An arginine on one of the target's helices marked the site, with an isoleucine beside it, so that a positive charge lay next to a nonpolar surface. The target was a WhiB family transcriptional regulator from an unclassified Nocardia, and the binder was a 64-residue minibinder with two helices joined by a loop. All structures and binding outcomes described here came from computation, not measurement.

Target sequence: MSGPKRPACNAPGVNPELWDAEGDKRAEFAAKEICVTRCEIRLECGTEAVRRSERRGIHAGYNLGRARERKQLRAYVGIDHLPSTAETTTAKPTRTVTCPCGREFLTRSPHAIRCQPCIRDLVDAAPVAAHLSKLRAEFGWTYPKFSDRTGISLAVLKSIPNREFIQRARADRLLDLPLAAAS

Starting binder sequence: SREEKFKRFLEEFKKEAEDLYKEFEEFKNAEEYYYEEKEIEEFFLKEFELFFEIFLKNFFEDDD

Computed backbone of the complex, before any changes:
């Protein structure tokens, strides 16, 4: 009688394209109704969508192309409501998590799946520091010239040798500086 | 003048600190459900302290 539960969106006779309903209100309504009224694994489906950081399609009765509905989904699966803030600010066990990028990180959150550098779109600063050092030593560049060509402030530029990470956008602009004399 | 140099230091520091705070707000709004708010604040407090320490060191030592 009770085999593995199937998602309602995979049931025979259901059009799965309804769940990829960007901009089609009738498909969106139909998919949401099926998720809410027929799906036995709605909570599991919504939890997985939150864990995967889905930003498209209908999951667990929510259109994740909308920020409000992503927030509503988190409330439904219980992730946006941790125990009261006072209760969740008490020390939780720190756990080690492996980010999809391969980094291991420590967090008190039971829900964190990506490391801070990955979320902030940071990259290793060492290659950038080396590139700037080479430009200065071999091609006569100066920090003011770096700032002039990239729009990055002198303070940020001078901090790079002391940082583990730098924003990708800044790294890209600095690494694009040619290995040639500054003129 | 030393007063003008200090005023420029404060303006530059304020501008960079505001950019860092804006990044914190964007991160908080995007990831508050994956990280506890206090944990996010700890991330950016550490970043701010590093920035402030480096900024002071480089700004005052390199102006000569």
């Amino acid at each position: 009688m009770s085999g593995p539960k199937r998602p309602a969106c995979n049931a025979p006779g259901v059009n799965p394209e309804l769940w990829d309903a960007e901009g089609d209100k009738r498909a969106e309504f139909a998919a949401k109704e099926i998720c809410v009224t027929r799906c036995e694994i709605r909570l599991e489906c919504g939890t997985e969508a939150v864990r995967r950081s889905e930003r498209r399609g209908i999951h667990a009765g929510y259109n994740l192309g909308r920020a409000r509905e992503r927030k509503q989904l988190r409330a439904y699966v219980g992730i946006d409501h941790l125990p009261s803030t006072a209760e969740t600010t008490t020390a939780k066990p720190t756990r080690t998590v492996t980010c999809p990028c391969g980094r291991e990180f420590l967090t008190r959150s039971p829900h964190a799946i990506r490391c801070q550098p990955c979320i902030r779109d940071l990259v290793d600063a060492a290659p950038v520091a080396a590139h700037l050092s080479k430009l200065r030593a071999e091609f006569g560049w100066t920090y003011p010239k770096f700032s002039d060509r990239t729009g990055i402030s002198l303070a940020v530029l001078k901090s790079i040798p002391n940082r583990e990470f730098i924003q990708r956008a800044r790294a890209d602009r600095l690494l694009d500086l040619p290995l040639a004399a500054a003129s | 003048s030393r007063e003008e140099k200090f005023k420029r230091f404060l303006e530059e520091f304020k501008k960079e600190a505001e950019d860092l705070y804006k990044e914190f707000e964007e991160f908080k709004n995007a990831e508050e459900y994956y990280y506890e708010e206090k944990e996010i604040e700890e991330f950016f407090l550490k970043e701010f302290e590093l920035f402030f320490e480096i900024f002071l060191k480089n700004f005052f030592e390199d102006d000569d």

In the starting model that arginine, Arg120, formed a salt bridge with binder Glu23, while binder Phe27 and Phe43 rested on target Ile119 and Gln116. The binder's loop region met the target around Phe105 to Arg114, and its helices extended toward target Ser153 to Arg163. Each mutant was built from and compared with the best design so far, called the reference.

F51L+I54T, when placed in the starting design, shifted predicted binding strongly in its favor. Both positions lay on the binder's second helix. Phe51 had only grazed target Ala155 and Arg163, and Leu51 made no lasting contact, while position 54 moved from target Ser159 to Ala155. Binder Phe24 also reached target Arg120, and the hydrogen bonds to target Ser109 rearranged. Smaller side chains may have let the helix settle better, although neither mutation could be credited separately. This mutant became the reference.

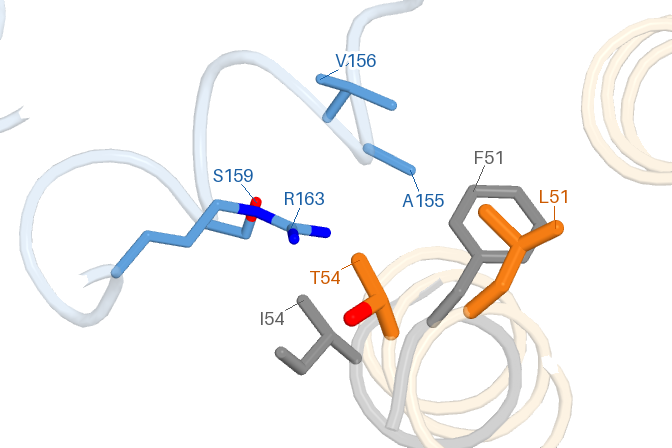
F51L+I54T near target Ala155, Val156, Ser159 and Arg163, with the old binder laid onto the new pose; old side chains are gray, new ones orange and target residues blue. Each close-up shows one of several predicted models, with close polar atoms joined by dashes; some don't hold up in repeat predictions, and the text doesn't count them.

With Y33D, binding was expected to decrease relative to the reference. Binder Tyr33, late in the first helix, had no steady partner, whereas Asp33 formed a salt bridge with target Arg114 and touched Ile119. However, the pose shifted, parting binder Phe24 from target Arg120 and breaking hydrogen bonds from binder Glu36 and Glu39 to target Ser109. The new charge pair apparently did not repay that rearrangement, and Tyr33 stayed.

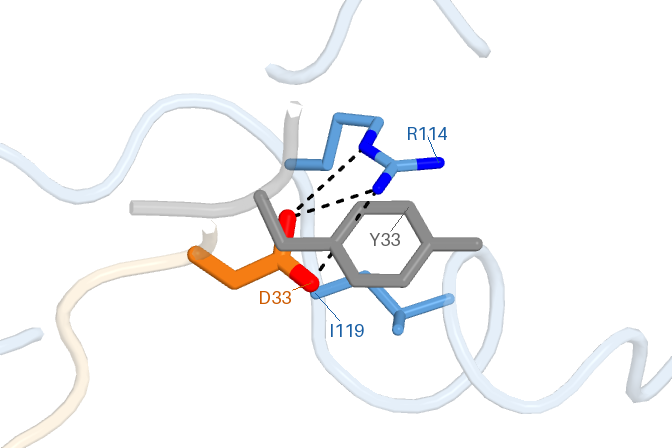
Y33D beside target Arg114 and Ile119.

In silico, the affinity of E32G+E36D declined sharply. Binder Gly32 gave up a salt bridge to target Arg114. In the loop, Glu36 had contacted target Lys92, Ser109 and Pro110, but the shorter Asp36 paired with Arg108 instead, and the pose moved. Glycine may also have loosened the end of the first helix. The two effects could not be separated, and neither mutation was kept.

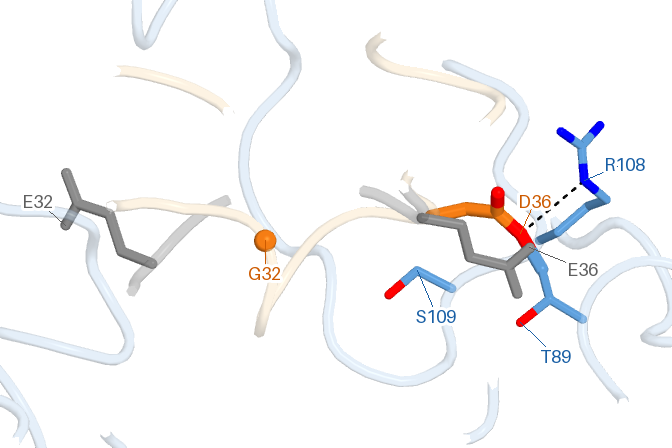
E32G+E36D with target Thr89, Arg108 and Ser109, the old binder laid onto the new pose.

E25S+E39Y was modeled next, and it appeared to impair binding severely. The mutant could not be placed reliably on the target, so its contacts were unknown. In the reference, binder Glu25 had no regular partner, but Glu39, early in the second helix, hydrogen-bonded to target Thr107, Ser109 and the Arg108 backbone. Replacing that carboxylate with a bulky ring seemed the likelier cause, and the pair was dropped.

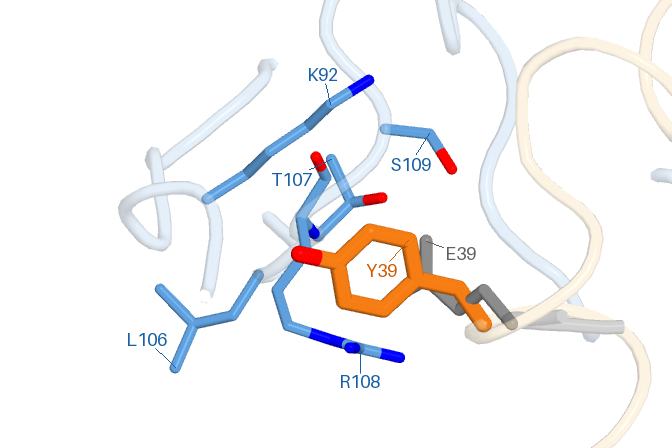
E39Y laid onto the earlier pose, with target Lys92 and Leu106 through Ser109.

The K38F+E42D mutant was predicted to bind less tightly than the reference. On the binder's second helix, Phe38 lay against target Arg108 where Lys38 had been free, while shortening Glu42 to aspartate removed its salt bridge to the same arginine. Hydrogen bonds to target Ser109 also changed. A ring may have been a poor substitute for the charge pair, and the reference stood.

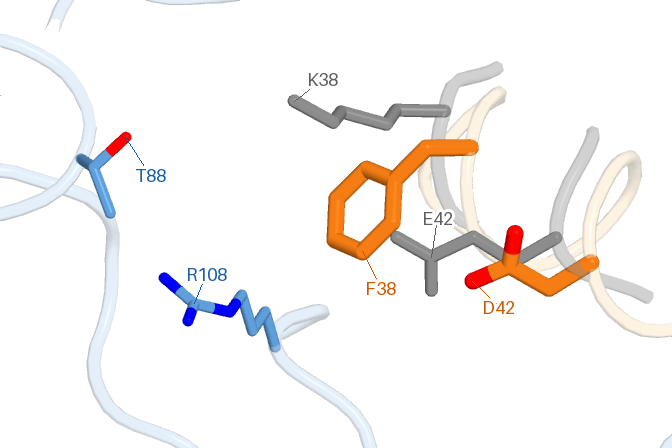
K38F+E42D with target Thr88 and Arg108.

Placing E32L+F43T in the reference left predicted binding about where it was. Binder Leu32 lost the salt bridge to target Arg114, while Thr43, on the second helix, kept the phenylalanine's contact with target Gln116 and added a hydrogen bond. The pose shifted, bringing binder Phe27 and Tyr35 against that glutamine too. Gains and losses may have canceled, and neither mutation was carried forward.

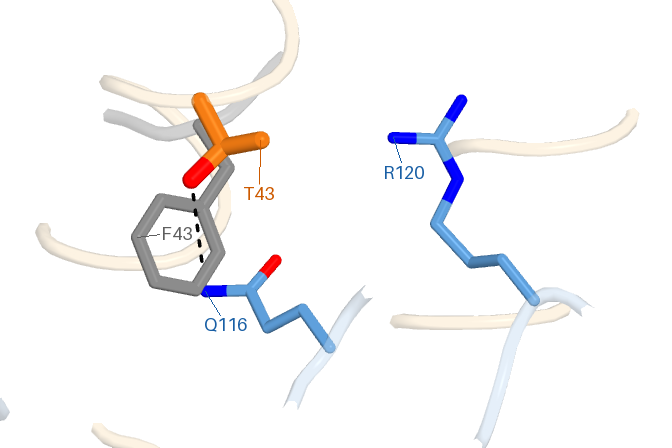
F43T beside target Gln116 and Arg120.

For E31Y+Y35K, binding was expected to fall far below that of the reference. No dependable pose emerged. Binder Glu31 had only brushed the target, whereas Tyr35 in the loop had rested on target Ala112 and Ile119 and hydrogen-bonded to the Arg114 backbone. A charged, flexible lysine plausibly suited that nonpolar patch poorly, though the paired change left this unproven. Both mutations were discarded.

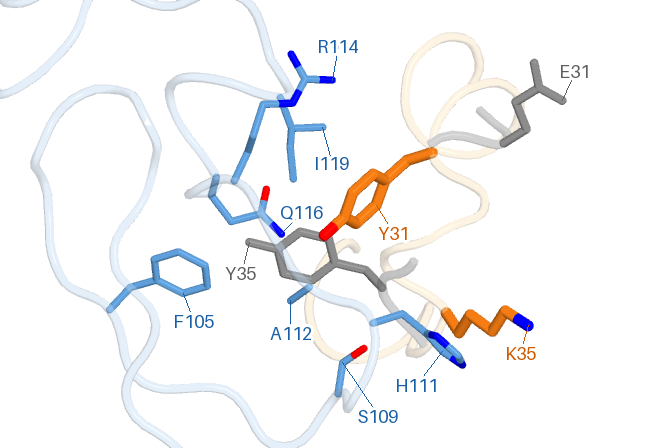
E31Y+Y35K with target residues including Phe105, Ala112, Arg114 and Ile119.

The computed affinity of E36P improved over the reference. The binder loop surrendered its salt bridge to target Lys92 and its backbone hydrogen bond to Ser109, and Pro36 only skimmed Thr89 and Ser109. In the shifted pose, however, binder Glu16 hydrogen-bonded to target Ser153, binder Phe27 met target Gln116, and binder Glu31 paired with target Arg55. Proline restricts the backbone, so it may have held the turn in a shape that favored these other contacts. E36P was carried forward.

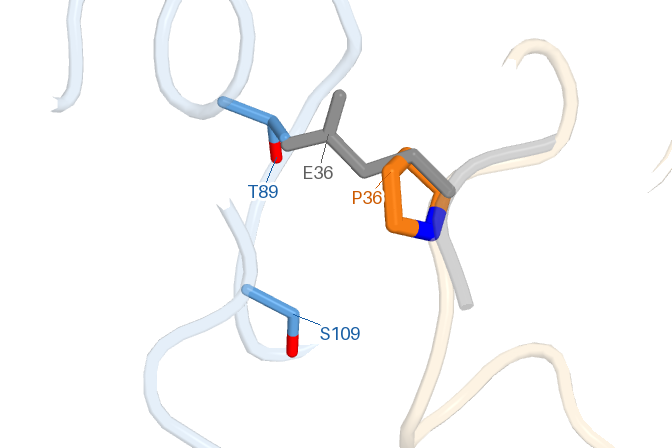
E36P near target Thr89 and Ser109, the old binder laid onto the new pose.

When modeled, E12D+E16S appeared to impair binding. On the binder's first helix, Asp12 gained hydrogen bonds to the backbone of target Leu154 and Ala155. Ser16 kept the bond to target Ser153 but lost the glutamate's contact with Val156 and salt bridge to Arg170. The pose also moved, pulling binder Glu31 from target Arg55 and binder Tyr33 from target Ile79 and His111. The longer side chains may have helped both ends of the interface engage together, and both glutamates stayed.

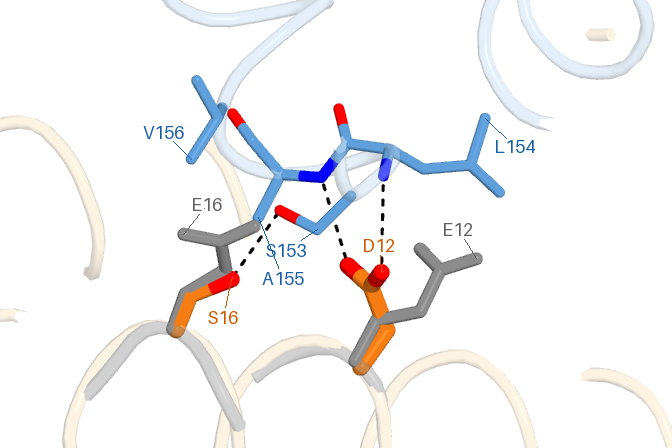
E12D+E16S with target Ser153 through Val156, the old binder laid onto the new pose.

The N29D+Y35F mutant was predicted to bind more tightly than the reference. At binder position 29, in the first helix, a hydrogen bond to target Lys71 became a salt bridge. Phe35 lost the tyrosine's bond to the target Arg114 backbone but remained nestled among Phe105, Ala112, Gln116 and Ile119. The hydroxyl therefore seemed dispensable, although either mutation could have supplied the gain. Both entered the reference.

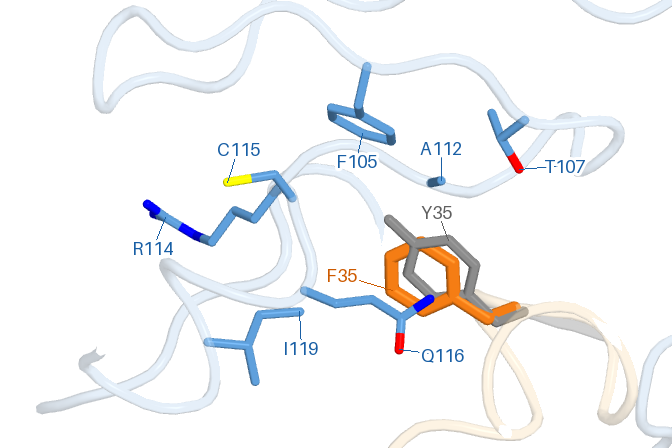
Y35F among target residues including Phe105, Ala112, Gln116 and Ile119.

E31Y+F43E, introduced into that reference, shifted predicted binding far in the unfavorable direction. Binder Phe43 had covered target Gln116, Pro117, Arg120 and Leu122, whereas Glu43 only hydrogen-bonded to Gln116. Binder Tyr31 also went to Gln116, abandoning the glutamate's contacts with target Arg55 and Ile119. Losing a nonpolar anchor and a salt bridge together may explain why the binder adopted a different pose. The pair was rejected.

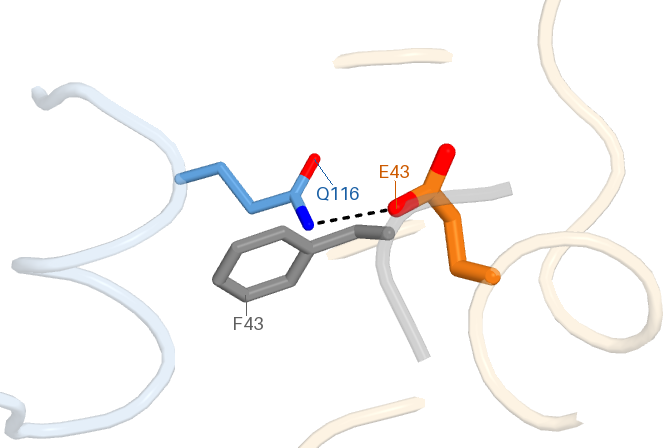
F43E beside target Gln116, the old binder laid onto the new pose.

With F9D+N58S, binding was expected to increase. Binder position 9, on the first helix, made no steady contact before or after, and Ser58, on the second, kept the asparagine's hydrogen bond to target Lys158. Binder Glu12 and Asp63 gained contacts with target Leu154 and Pro144, though binder Lys5 came near the like-charged Lys158. The contacts did not clearly explain the improvement. Both mutations were retained.

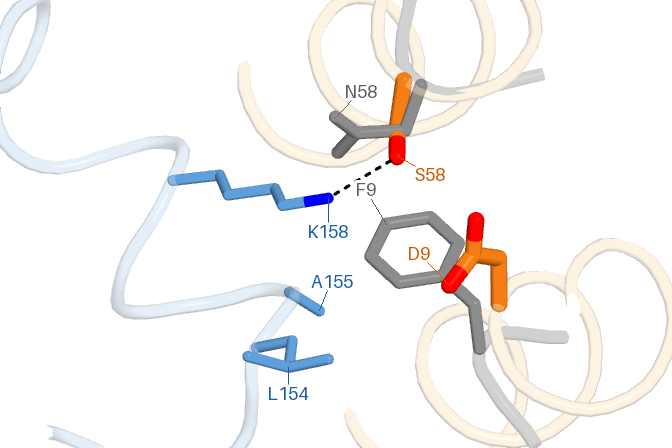
F9D+N58S with target Leu154, Ala155 and Lys158.

In silico, the affinity of Y34F+L51Q declined relative to the reference. Without its hydroxyl, binder residue 34, at the end of the first helix, lost a hydrogen bond to the backbone of target Val50, though the ring still touched Val50 and His111. Neighboring binder Tyr33 slipped off target Val50 and Ile79. Binder Gln51, like the leucine, hardly met the target, which made the missing hydroxyl the more plausible cause. Neither change was kept.

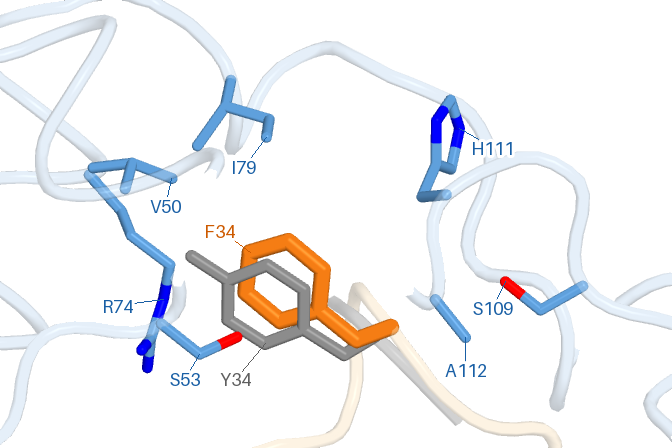
Y34F with target residues including Val50, Ser53, Ser109 and His111.

Modeling of A30E+F43E suggested that binding was essentially unaffected. On the first helix, binder Glu30 kept the backbone bond to target Arg74, reached Ala67 and formed a salt bridge with Arg70. Binder Glu43 retained only target Gln116 from the phenylalanine's broad footprint. The first change may have offset the second, and the reference was unchanged.

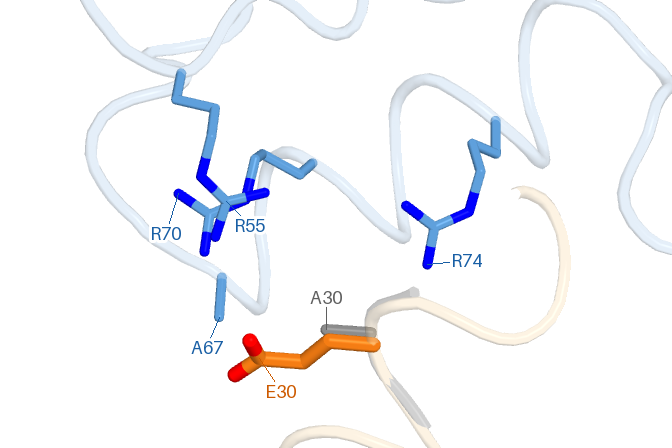
A30E with target Arg55, Ala67, Arg70 and Arg74.

E31Y alone was predicted to bind about as tightly as the reference. Binder Tyr31 stayed against target Ile119 without the salt bridge to Arg55. Binder Asp29 also lost target Lys71, and binder Tyr33 lost target Val50 and Arg74, so the contacts did not explain the level result. The earlier large declines involving E31Y thus probably depended on its partner mutations or on the background. It was not adopted.

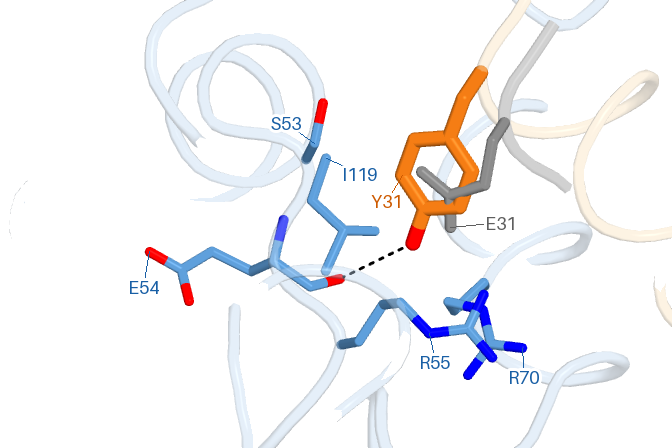
E31Y with target Ser53, Glu54, Arg55, Arg70 and Ile119.

The best design overall carried F9D+N29D+Y35F+E36P+F51L+I54T+N58S. It was predicted to bind far better than the start, with a confidently modeled interface.

Final binder sequence: SREEKFKRDLEEFKKEAEDLYKEFEEFKDAEEYYFPEKEIEEFFLKEFELLFETFLKSFFEDDD

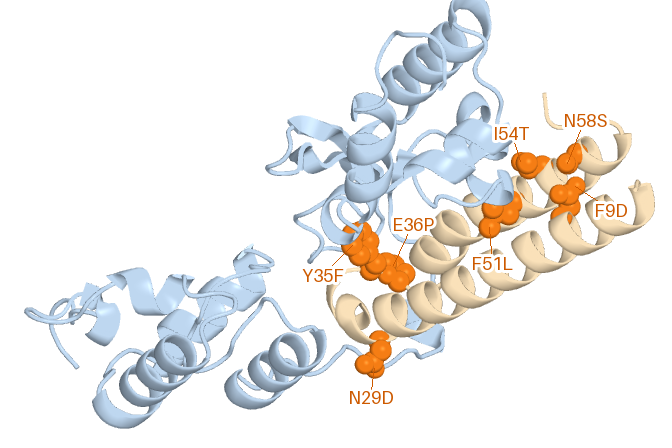
The whole final complex, with the target pale blue, the binder pale orange and side chains that differ from the start as orange spheres.

Taken together, the predictions favored an aromatic center, with binder Phe27, Phe35 and Phe43 around target Gln116, Ile119 and Arg120. Position 43 accepted polar residues in some pairings, but never with a gain. Acidic side chains surrounded this center: binder Glu23 and Glu47 met target Arg120, Glu16 met target Arg170, and Glu39 bonded to the target at Thr107 and Arg108. The salt bridges from binder positions 29 and 31 seemed more expendable. The models also preferred proline at binder position 36, tyrosines at 33 and 34, and the smaller leucine and threonine at 51 and 54.

The changes to avoid, mostly inferred from paired mutations, were lysine at binder position 35, a bulky ring at 39, glycine at 32, aspartate at 33, and shorter replacements for the glutamates at 16 and 42. A new salt bridge was no guarantee of better predicted binding, and the favored designs combined such charge pairs with an aromatic center and a more rigid turn.